The starting design was an antibody Fv modelled against a FeoA family protein from Hippea, with both chains resting on the target's loops and neighbouring strands.

Target: MKLTNGEVGKSYIVASIDGGCIAKDRILKLGIIPGSTITIKRKAPLRGPFMVEVNGSDVVLGRGIASKIAIVEIK

Starting design: VH: EVQLVESGGGLVQPGGSLRLSCAASGFTFSNYAIHWVRQAPGKGLEWVASIKPRYGTTYYADSVKGRFTISADTSKNTAYLQMNSLRAEDTAVYYCARLFGGPLLDYWGQGTLVTVSS VL: DIQMTQSPSSLSASVGDRVTITCRASQSGIGFAAWYQQKPGKAPKLLIYSNDYLQSGVPSRFSGSRSGTDFTLTISSLQPEDFATYYCQQYNPNSPTFGQGTKVEIK

In silico complex, binder last:
Amino acid sequence: MKLTNGEVGKSYIVASIDGGCIAKDRILKLGIIPGSTITIKRKAPLRGPFMVEVNGSDVVLGRGIASKIAIVEIK
Amino acid sequence: EVQLVESGGGLVQPGGSLRLSCAASGFTFSNYAIHWVRQAPGKGLEWVASIKPRYGTTYYADSVKGRFTISADTSKNTAYLQMNSLRAEDTAVYYCARLFGGPLLDYWGQGTLVTVSS
Amino acid sequence: DIQMTQSPSSLSASVGDRVTITCRASQSGIGFAAWYQQKPGKAPKLLIYSNDYLQSGVPSRFSGSRSGTDFTLTISSLQPEDFATYYCQQYNPNSPTFGQGTKVEIK
Repeated sequence: MKLTNGEVGKSYIVASIDGGCIAKDRILKLGIIPGSTITIKRKAPLRGPFMVEVNGSDVVLGRGIASKIAIVEIK
Repeated sequence: EVQLVESGGGLVQPGGSLRLSCAASGFTFSNYAIHWVRQAPGKGLEWVASIKPRYGTTYYADSVKGRFTISADTSKNTAYLQMNSLRAEDTAVYYCARLFGGPLLDYWGQGTLVTVSS
Repeated sequence: DIQMTQSPSSLSASVGDRVTITCRASQSGIGFAAWYQQKPGKAPKLLIYSNDYLQSGVPSRFSGSRSGTDFTLTISSLQPEDFATYYCQQYNPNSPTFGQGTKVEIK
């Protein structure tokens, strides 16, 4: 499933990063790689951006970037 | 330039205490978890503890729970490892390292030696 | 917890040899590993992450792969500077877990 389908308050494992080289590079520079643990902290209303935790800090992701991040449940 | 420098290692008797420091520079300290990883002489790498400085969240390996305390001072860009009730098996080089991309440790310090011996 | 078993524990090789090091996970749940190089007296250096992504500045003779619970580091043509100890690290949601290391020595 995609990060955009994740639940607030849950943690996931990044399974893959979709999209072209530019999108992958942007996501990698945010410290998001296949195997990362990513926690959804907030979803802005009206299909707005996501706030997630990676690397021990909060990062804001636009829905375009978030839709390119495939996730699986940890358990 | 990302840099991590450990200090505070030395010789200590069993049952003693020691405090290690990890001074960070070249990145926004509060944006990254900091890990301590140790290596006993001639042995492999063992994760010890981690902290998320922004939240103060801490994690410990079972082998050190109740004896070691990790902390951070974001105003000094420094993480600490307070080691109490030291045992001979705690003898190791202690590295601090920066978390990147989940569990990855992309930058490491040069290490500080802790020797626990009578 | 998931344990990582590295093999071999040591090997002897000549410059130009193809070298393969394997880590086996005790369970199939994690799916990702990283590889570190460590030279005597130095801190570990990240080589490969997410199974097969090459860290910036690492020579292309290093590569990684996964097959099931087996994670593999390959050096296609060993160079003098590659004599070192190599560690795998499995992505563990609770705590990082390292393999016990593989020492690569001159034959």

Residues are numbered sequentially along each chain. The heavy chain made mostly polar contacts with the target from Glu53 to Asp58, while its CDR-H3 loop joined the light chain over the less polar stretch from Gly31 to Gly35. All structures and effects on binding here are computed estimates, not measurements.

The first variant carried heavy-chain S30F/L99I/F100Y. Ser30 had grazed target Gly56 and Ser57, Leu99 had rested against Asn55, and Phe100 against Gly31. Should these swaps be made, the prediction ran, recognition would continue about unaltered, so they were left out. Tyr100 hydrogen-bonded to the backbone of target Leu28 and the heavy-chain Gly101 backbone to target Ser36, but Ile99 drew back from Asn55. Gains and losses may have cancelled.

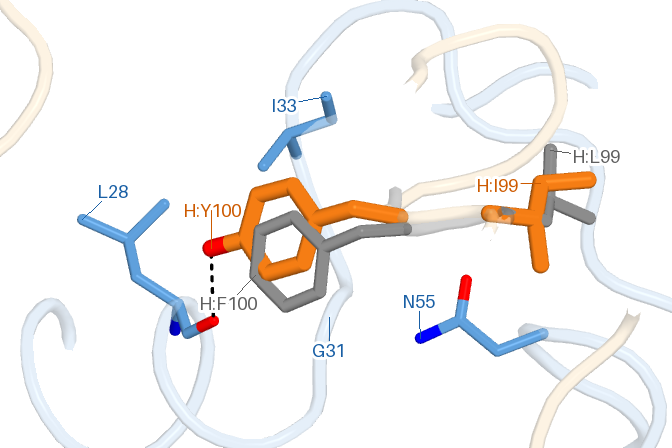
Heavy-chain L99I/F100Y near target Leu28, Gly31 and Asn55, with old side chains gray, new ones orange and target residues blue. Only one of the repeated predictions is pictured each time, with dashes for its possible hydrogen bonds; the text follows the consensus of the predictions, so the two can differ.

Heavy-chain S30I changed only the CDR-H1 serine that skimmed target Gly56 and Ser57. The takeaway was that predicted binding held steady, and serine stayed. Isoleucine made the same faint contacts, suggesting that this position lay too far out for a hydrophobic side chain to help.

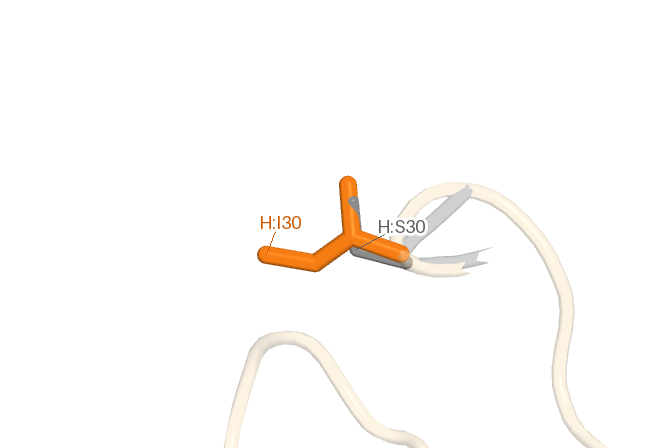
Heavy-chain S30I, with no target residue near enough to draw.

Heavy-chain Y32H/L99Q/G102S altered residues around target Asn55, which Tyr32 had brushed, Leu99 had leaned on and the Gly102 backbone had hydrogen-bonded. The substitutions enhanced predicted affinity, and this became the working design. His32 and Gln99 only grazed Asn55, while the Ser102 backbone bonded to target Ser36 instead. More polar side chains may have suited this polar patch, though no single swap could be credited.

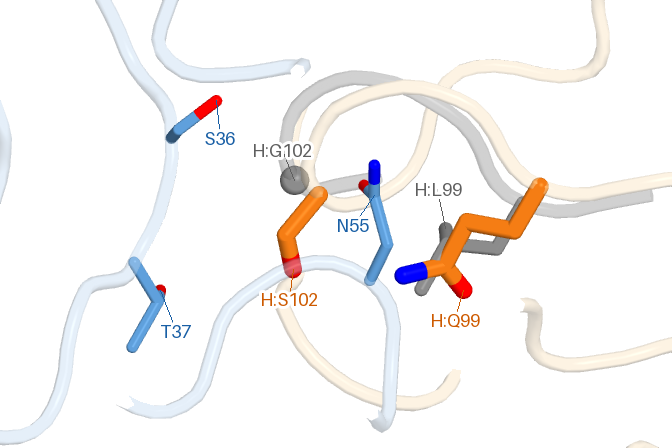
Heavy-chain L99Q/G102S with target Ser36, Thr37 and Asn55.

Heavy-chain Y55D/G101L came with light-chain Y49V. Tyr55 had hydrogen-bonded to target Lys41 and Asp58, the Gly101 backbone had bonded to Asn55, and the framework residue Tyr49 had covered Ile33. Computed binding was far weaker, and the variant was dropped. The antibody could not be placed reliably, leaving no contacts to interpret. Aspartate near target Glu53 and Asp58 might have been repelled, and leucine might have crowded the glycine's site.

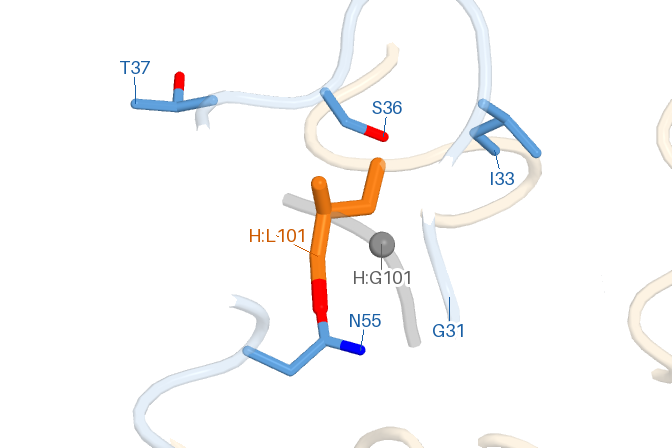
Heavy-chain G101L with target Gly31, Ile33, Ser36 and Asn55.

Light-chain I30A shortened a CDR-L1 residue lying against target Ile13. With this swap, the binder was predicted to be on par with the working design, which kept isoleucine. Alanine still reached Ile13, so the extra carbons apparently contributed little.

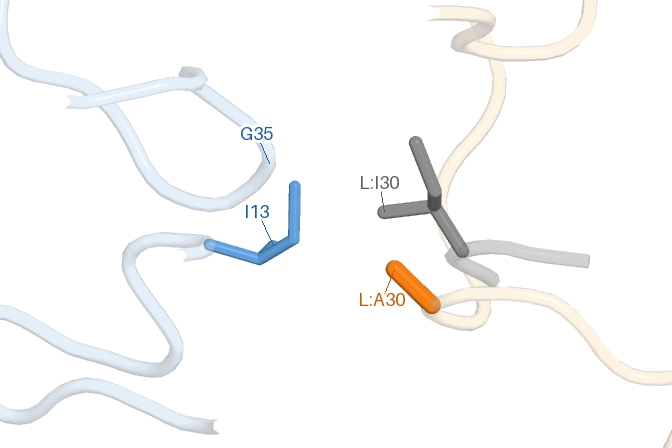
Light-chain I30A with target Ile13 and Gly35.

Light-chain S50L replaced a CDR-L2 serine that sat against target Pro34 and hydrogen-bonded to its backbone. In silico, affinity declined sharply relative to the working design, and serine was retained. No dependable binding arrangement emerged. Leucine has no hydroxyl to make that bond and was probably too bulky for so close an approach.

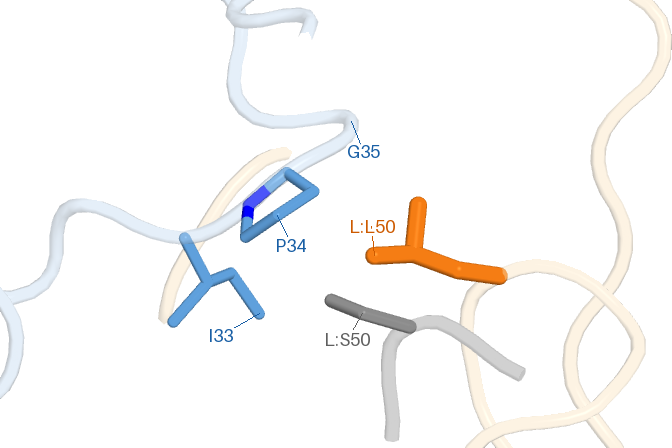
Light-chain S50L with target Ile33, Pro34 and Gly35.

Heavy-chain Y55R exchanged the CDR-H2 tyrosine that bonded to target Lys41 and Asp58 and lay across Glu53 and Gly56. Should this swap be made, recognition was expected to deteriorate greatly, so it was set aside. Arginine formed salt bridges with Glu53 and Asp58 but brought its positive charge close to Lys41. Hydrogen bonds from heavy-chain Asn31 and Ala33 to target Ser57 and Asn55 also disappeared. A neutral ring seemed to suit this patch of mixed charges better.

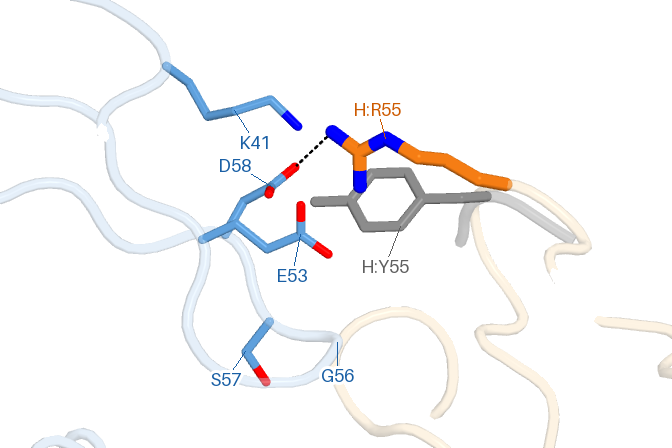
Heavy-chain Y55R with target Lys41, Glu53 and Asp58.

Heavy-chain Y55D/G101I was paired with light-chain F32I. Tyr55 had bonded to target Lys41 and Asp58, Gly101 to Asn55, and Phe32 had covered Pro34 and Gly35. The takeaway here was a steep fall in predicted binding, and nothing was kept. Without a trustworthy model of the complex, the cause stayed open: added negative charge, bulk in place of glycine and the loss of aromatic rings were all plausible.

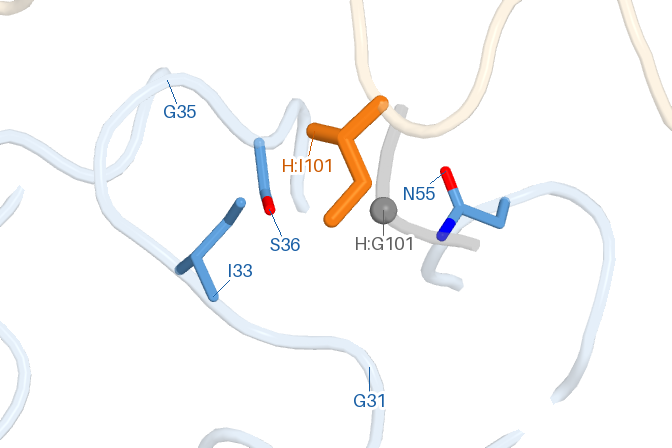
Heavy-chain G101I with target Gly31, Ile33, Ser36 and Asn55.

Heavy-chain L104P changed a CDR-H3 leucine in contact with target Ile33. The substitution reduced modelled affinity and was not adopted. Proline still met Ile33, and heavy-chain His32 and Gln99 gained hydrogen bonds to target Asn55. However, heavy-chain Tyr55 lost its bond to target Lys41, as did Ser102 to Ser36. Proline's constrained backbone may have reshaped the loop at its neighbours' expense.

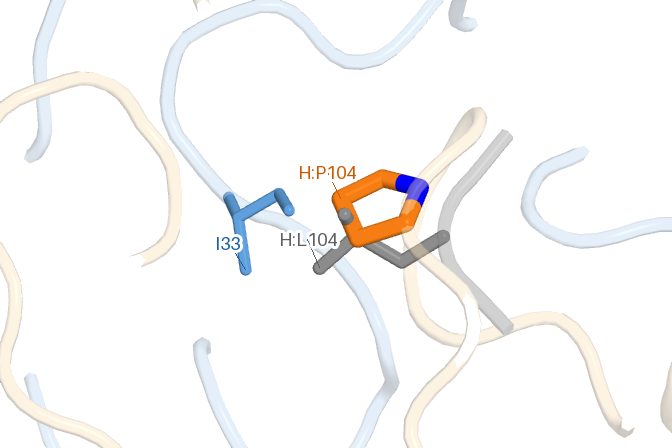
Heavy-chain L104P with target Ile33.

Heavy-chain G101N gave a side chain to the glycine whose backbone bonded to target Asn55. The computation returned much weaker binding, so glycine remained. Asn101 kept that bond and touched target Ile33, and heavy-chain Ser102 gained a backbone bond to Asn55, while light-chain Tyr53 left target Leu28. These contacts hardly explained so large a drop. Taken with the leucine and isoleucine variants, it suggested that the loop needed glycine's small size or backbone freedom.

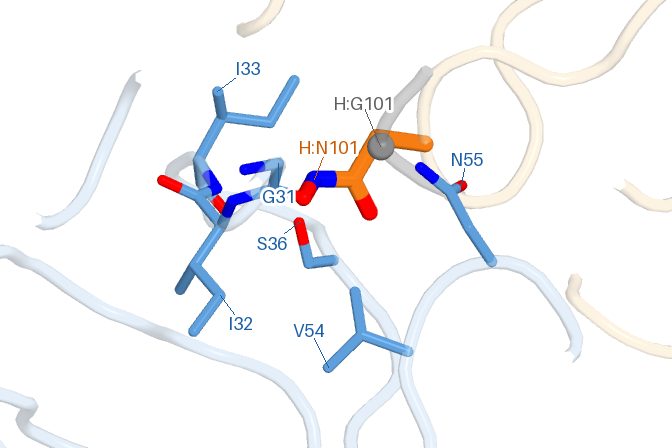
Heavy-chain G101N with target Gly31, Ile33, Ser36 and Asn55.

Light-chain F32H/S50Q/Y91F touched every CDR of that chain. Phe32 had lain over target Pro34 and Gly35, Ser50 had bonded to the Pro34 backbone, and Tyr91 had met Ile33 and Gly35. The result was predicted to be a far poorer binder and was discarded. The antibody shifted on the target: Gln50 bonded to Thr37, His32 only brushed Ile74, and Phe91 found no lasting partner. Heavy-chain contacts were rearranged too, implying that the original trio had helped position the whole Fv.

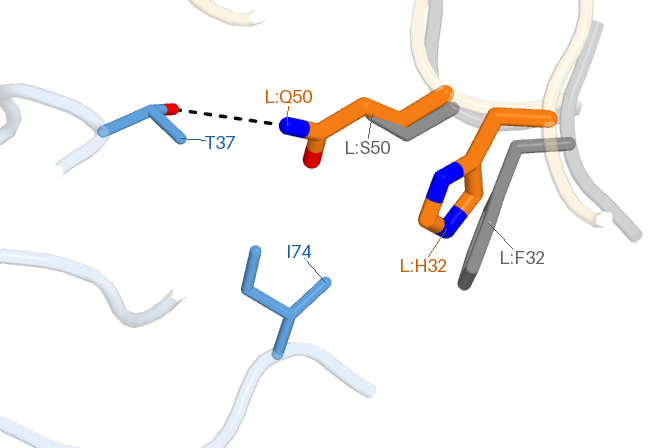
Light-chain F32H/S50Q with target Thr37 and Ile74, the old binder laid onto the new pose.

Heavy-chain F100Y was tried with light-chain F32V/Y53F. Phe100 had contacted target Gly31, Phe32 had covered Pro34 and Gly35, and Tyr53 had met Leu28 and Pro34. Should all three be made, recognition was predicted to deteriorate severely, and the working design stood. The complex was too uncertain to read. Since F100Y had appeared in a neutral variant, suspicion fell more on the light-chain swaps, perhaps the ring lost at position 32.

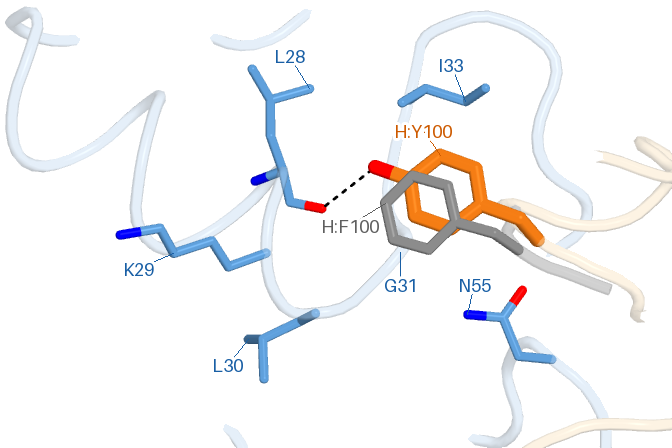
Heavy-chain F100Y with target Leu28, Lys29, Gly31 and Ile33.

Heavy-chain N31K replaced a CDR-H1 asparagine that lay against target Ser57 and hydrogen-bonded to it. The takeaway was that predicted binding improved, and the swap joined the working design. Lysine itself only skimmed target Val54, Asn55 and Ser57. Around it in the heavy chain, the Ser30 backbone bonded to target Ser57, Arg54 settled against that same residue, and His32 closed on Asn55. The benefit therefore appeared to be indirect.

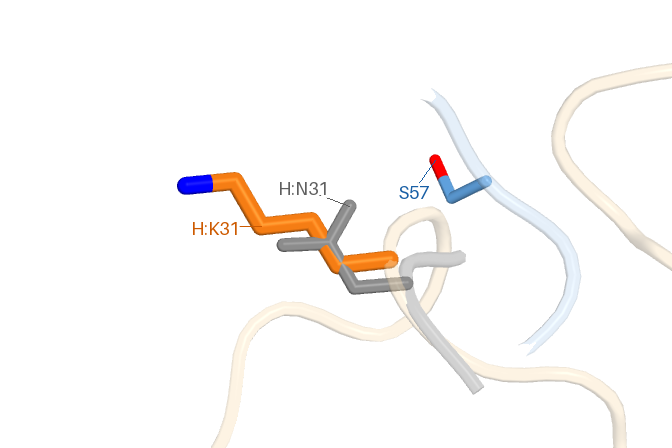
Heavy-chain N31K with target Ser57.

Heavy-chain R54K/Q99L/S102G restored two starting residues and exchanged one basic side chain for another. Arg54 had touched target Ser57 and formed a salt bridge with Asp58, Gln99 had rested on Asn55, and Ser102 had engaged Ser36 and Thr37. The substitutions greatly reduced predicted affinity and were rejected. Lys54 preserved the salt bridge, but Leu99 had no stable contact and the Gly102 backbone returned to Asn55. This supported a role for Gln99 and Ser102 without isolating either.

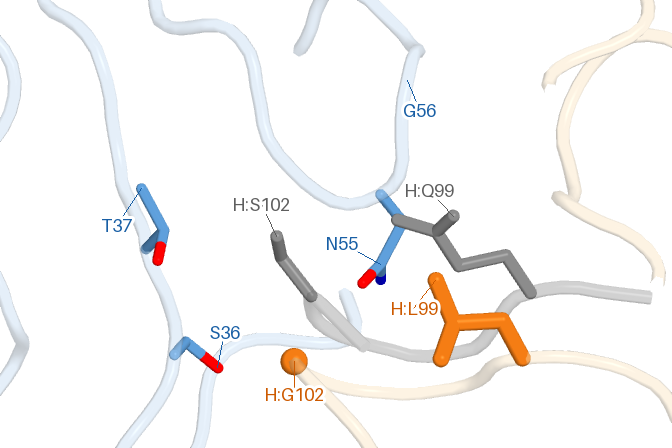
Heavy-chain Q99L/S102G with target Ser36, Thr37 and Asn55.

Heavy-chain K52R accompanied light-chain I30L/Y91L. Lys52 had formed a salt bridge with target Glu53, Ile30 had touched Ile13 and Gly35, and Tyr91 had also met Gly35. Binding was computed to be far weaker, and none was carried forward. Arg52 kept the bridge, Leu30 reached target Ile13 and Val72, and Leu91 stayed on Gly35, although heavy-chain Arg54 slipped off Ser57. Such modest changes did not account for the size of the loss.

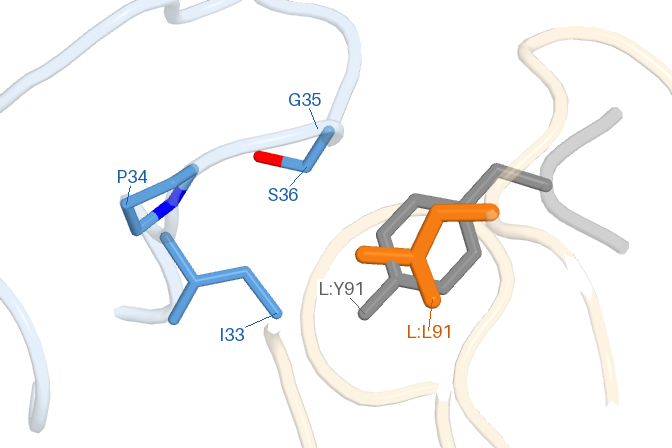
Light-chain Y91L with target Ile33, Pro34, Gly35 and Ser36.

Light-chain P93R changed a CDR-L3 proline that scarcely reached target Thr37. This binder was expected to be about level with the working design, so proline stayed. Arginine extended to target Ile74, but that contact offered its charge no partner and seemingly added little.

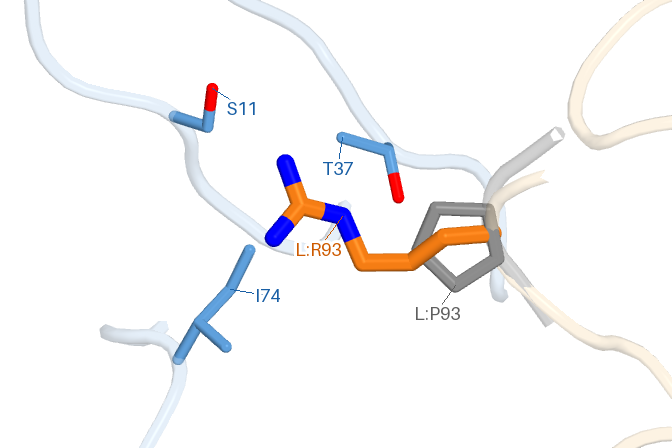
Light-chain P93R with target Ser11, Thr37 and Ile74.

Heavy-chain P103S was combined with light-chain F32W/P93R. Pro103 had made no persistent contact, Phe32 had covered target Pro34 and Gly35, and Pro93 had grazed Thr37. The variant was predicted to be a better binder and became the working design. Trp32 spanned Pro34, Gly35 and now Ile13, as light-chain Ile30 withdrew. Neither Ser103 nor Arg93 held onto the target, but heavy-chain Gly101 gained a backbone-to-backbone bond with target Asn55, and Ser102 bonded to Ser36 and the Thr37 backbone. The broader ring and a less constrained CDR-H3 were the likelier contributors, since P93R alone had been neutral.

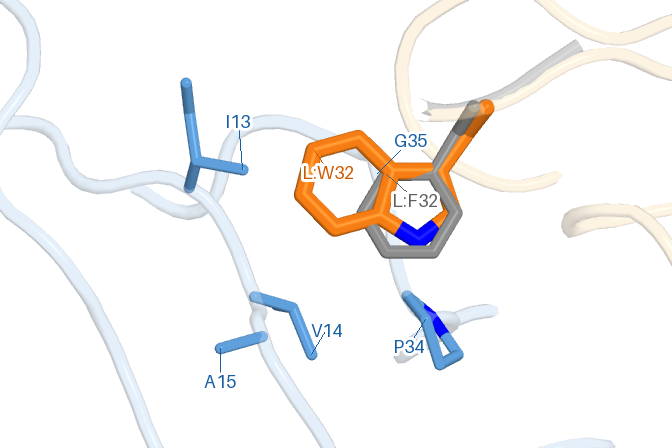
Light-chain F32W with target Ile13, Ala15, Pro34 and Gly35.

That variant was the best overall, with a confidently modelled interface and far better predicted binding than the start. It carried heavy-chain N31K/Y32H/L99Q/G102S/P103S and light-chain F32W/P93R.

Final design: VH: EVQLVESGGGLVQPGGSLRLSCAASGFTFSKHAIHWVRQAPGKGLEWVASIKPRYGTTYYADSVKGRFTISADTSKNTAYLQMNSLRAEDTAVYYCARQFGSSLLDYWGQGTLVTVSS VL: DIQMTQSPSSLSASVGDRVTITCRASQSGIGWAAWYQQKPGKAPKLLIYSNDYLQSGVPSRFSGSRSGTDFTLTISSLQPEDFATYYCQQYNRNSPTFGQGTKVEIK

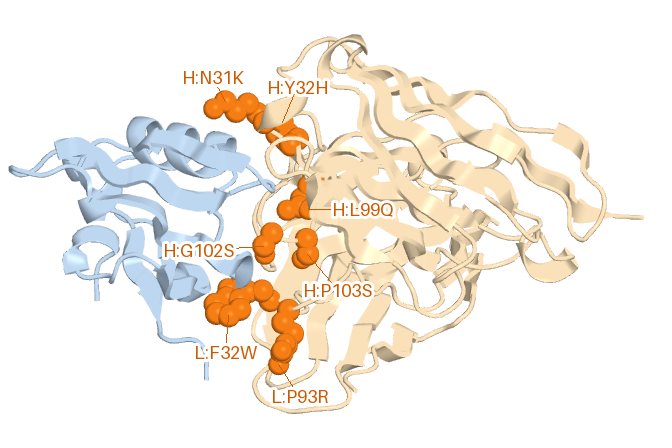
The final complex, with the target pale blue, the binder pale orange and side chains that differ from the start as orange spheres.

Along the target's Glu53 to Asp58 stretch, the predictions favored a polar heavy-chain surface: Lys52 opposite Glu53, Arg54 opposite Asp58, and a neutral Tyr55 linking Lys41 and Asp58. Lysine was preferred at heavy-chain position 31, where it ultimately bonded to the Asp58 backbone. Target Asn55 was best surrounded by heavy-chain His32, Gln99 and the backbones of Ala33 and Gly101, with a small hydroxyl side chain at position 102 for target Ser36 and Thr37.

Over the target's Gly31 to Gly35 stretch, they favored hydrophobic and aromatic cover from heavy-chain Phe100 and Leu104 and light-chain Tyr49, Tyr53 and Tyr91. The light chain also did best with a large ring at position 32 and a small serine at 50 to reach the Pro34 backbone. Position 30 of either chain and light-chain position 93 tolerated the single swaps tried.

The predictions argued against a charge at heavy-chain position 55, a bulky replacement for heavy-chain Gly101 or light-chain Ser50, and proline at heavy-chain position 104. Smaller residues at light-chain position 32 also looked risky, though they were tested only alongside other swaps.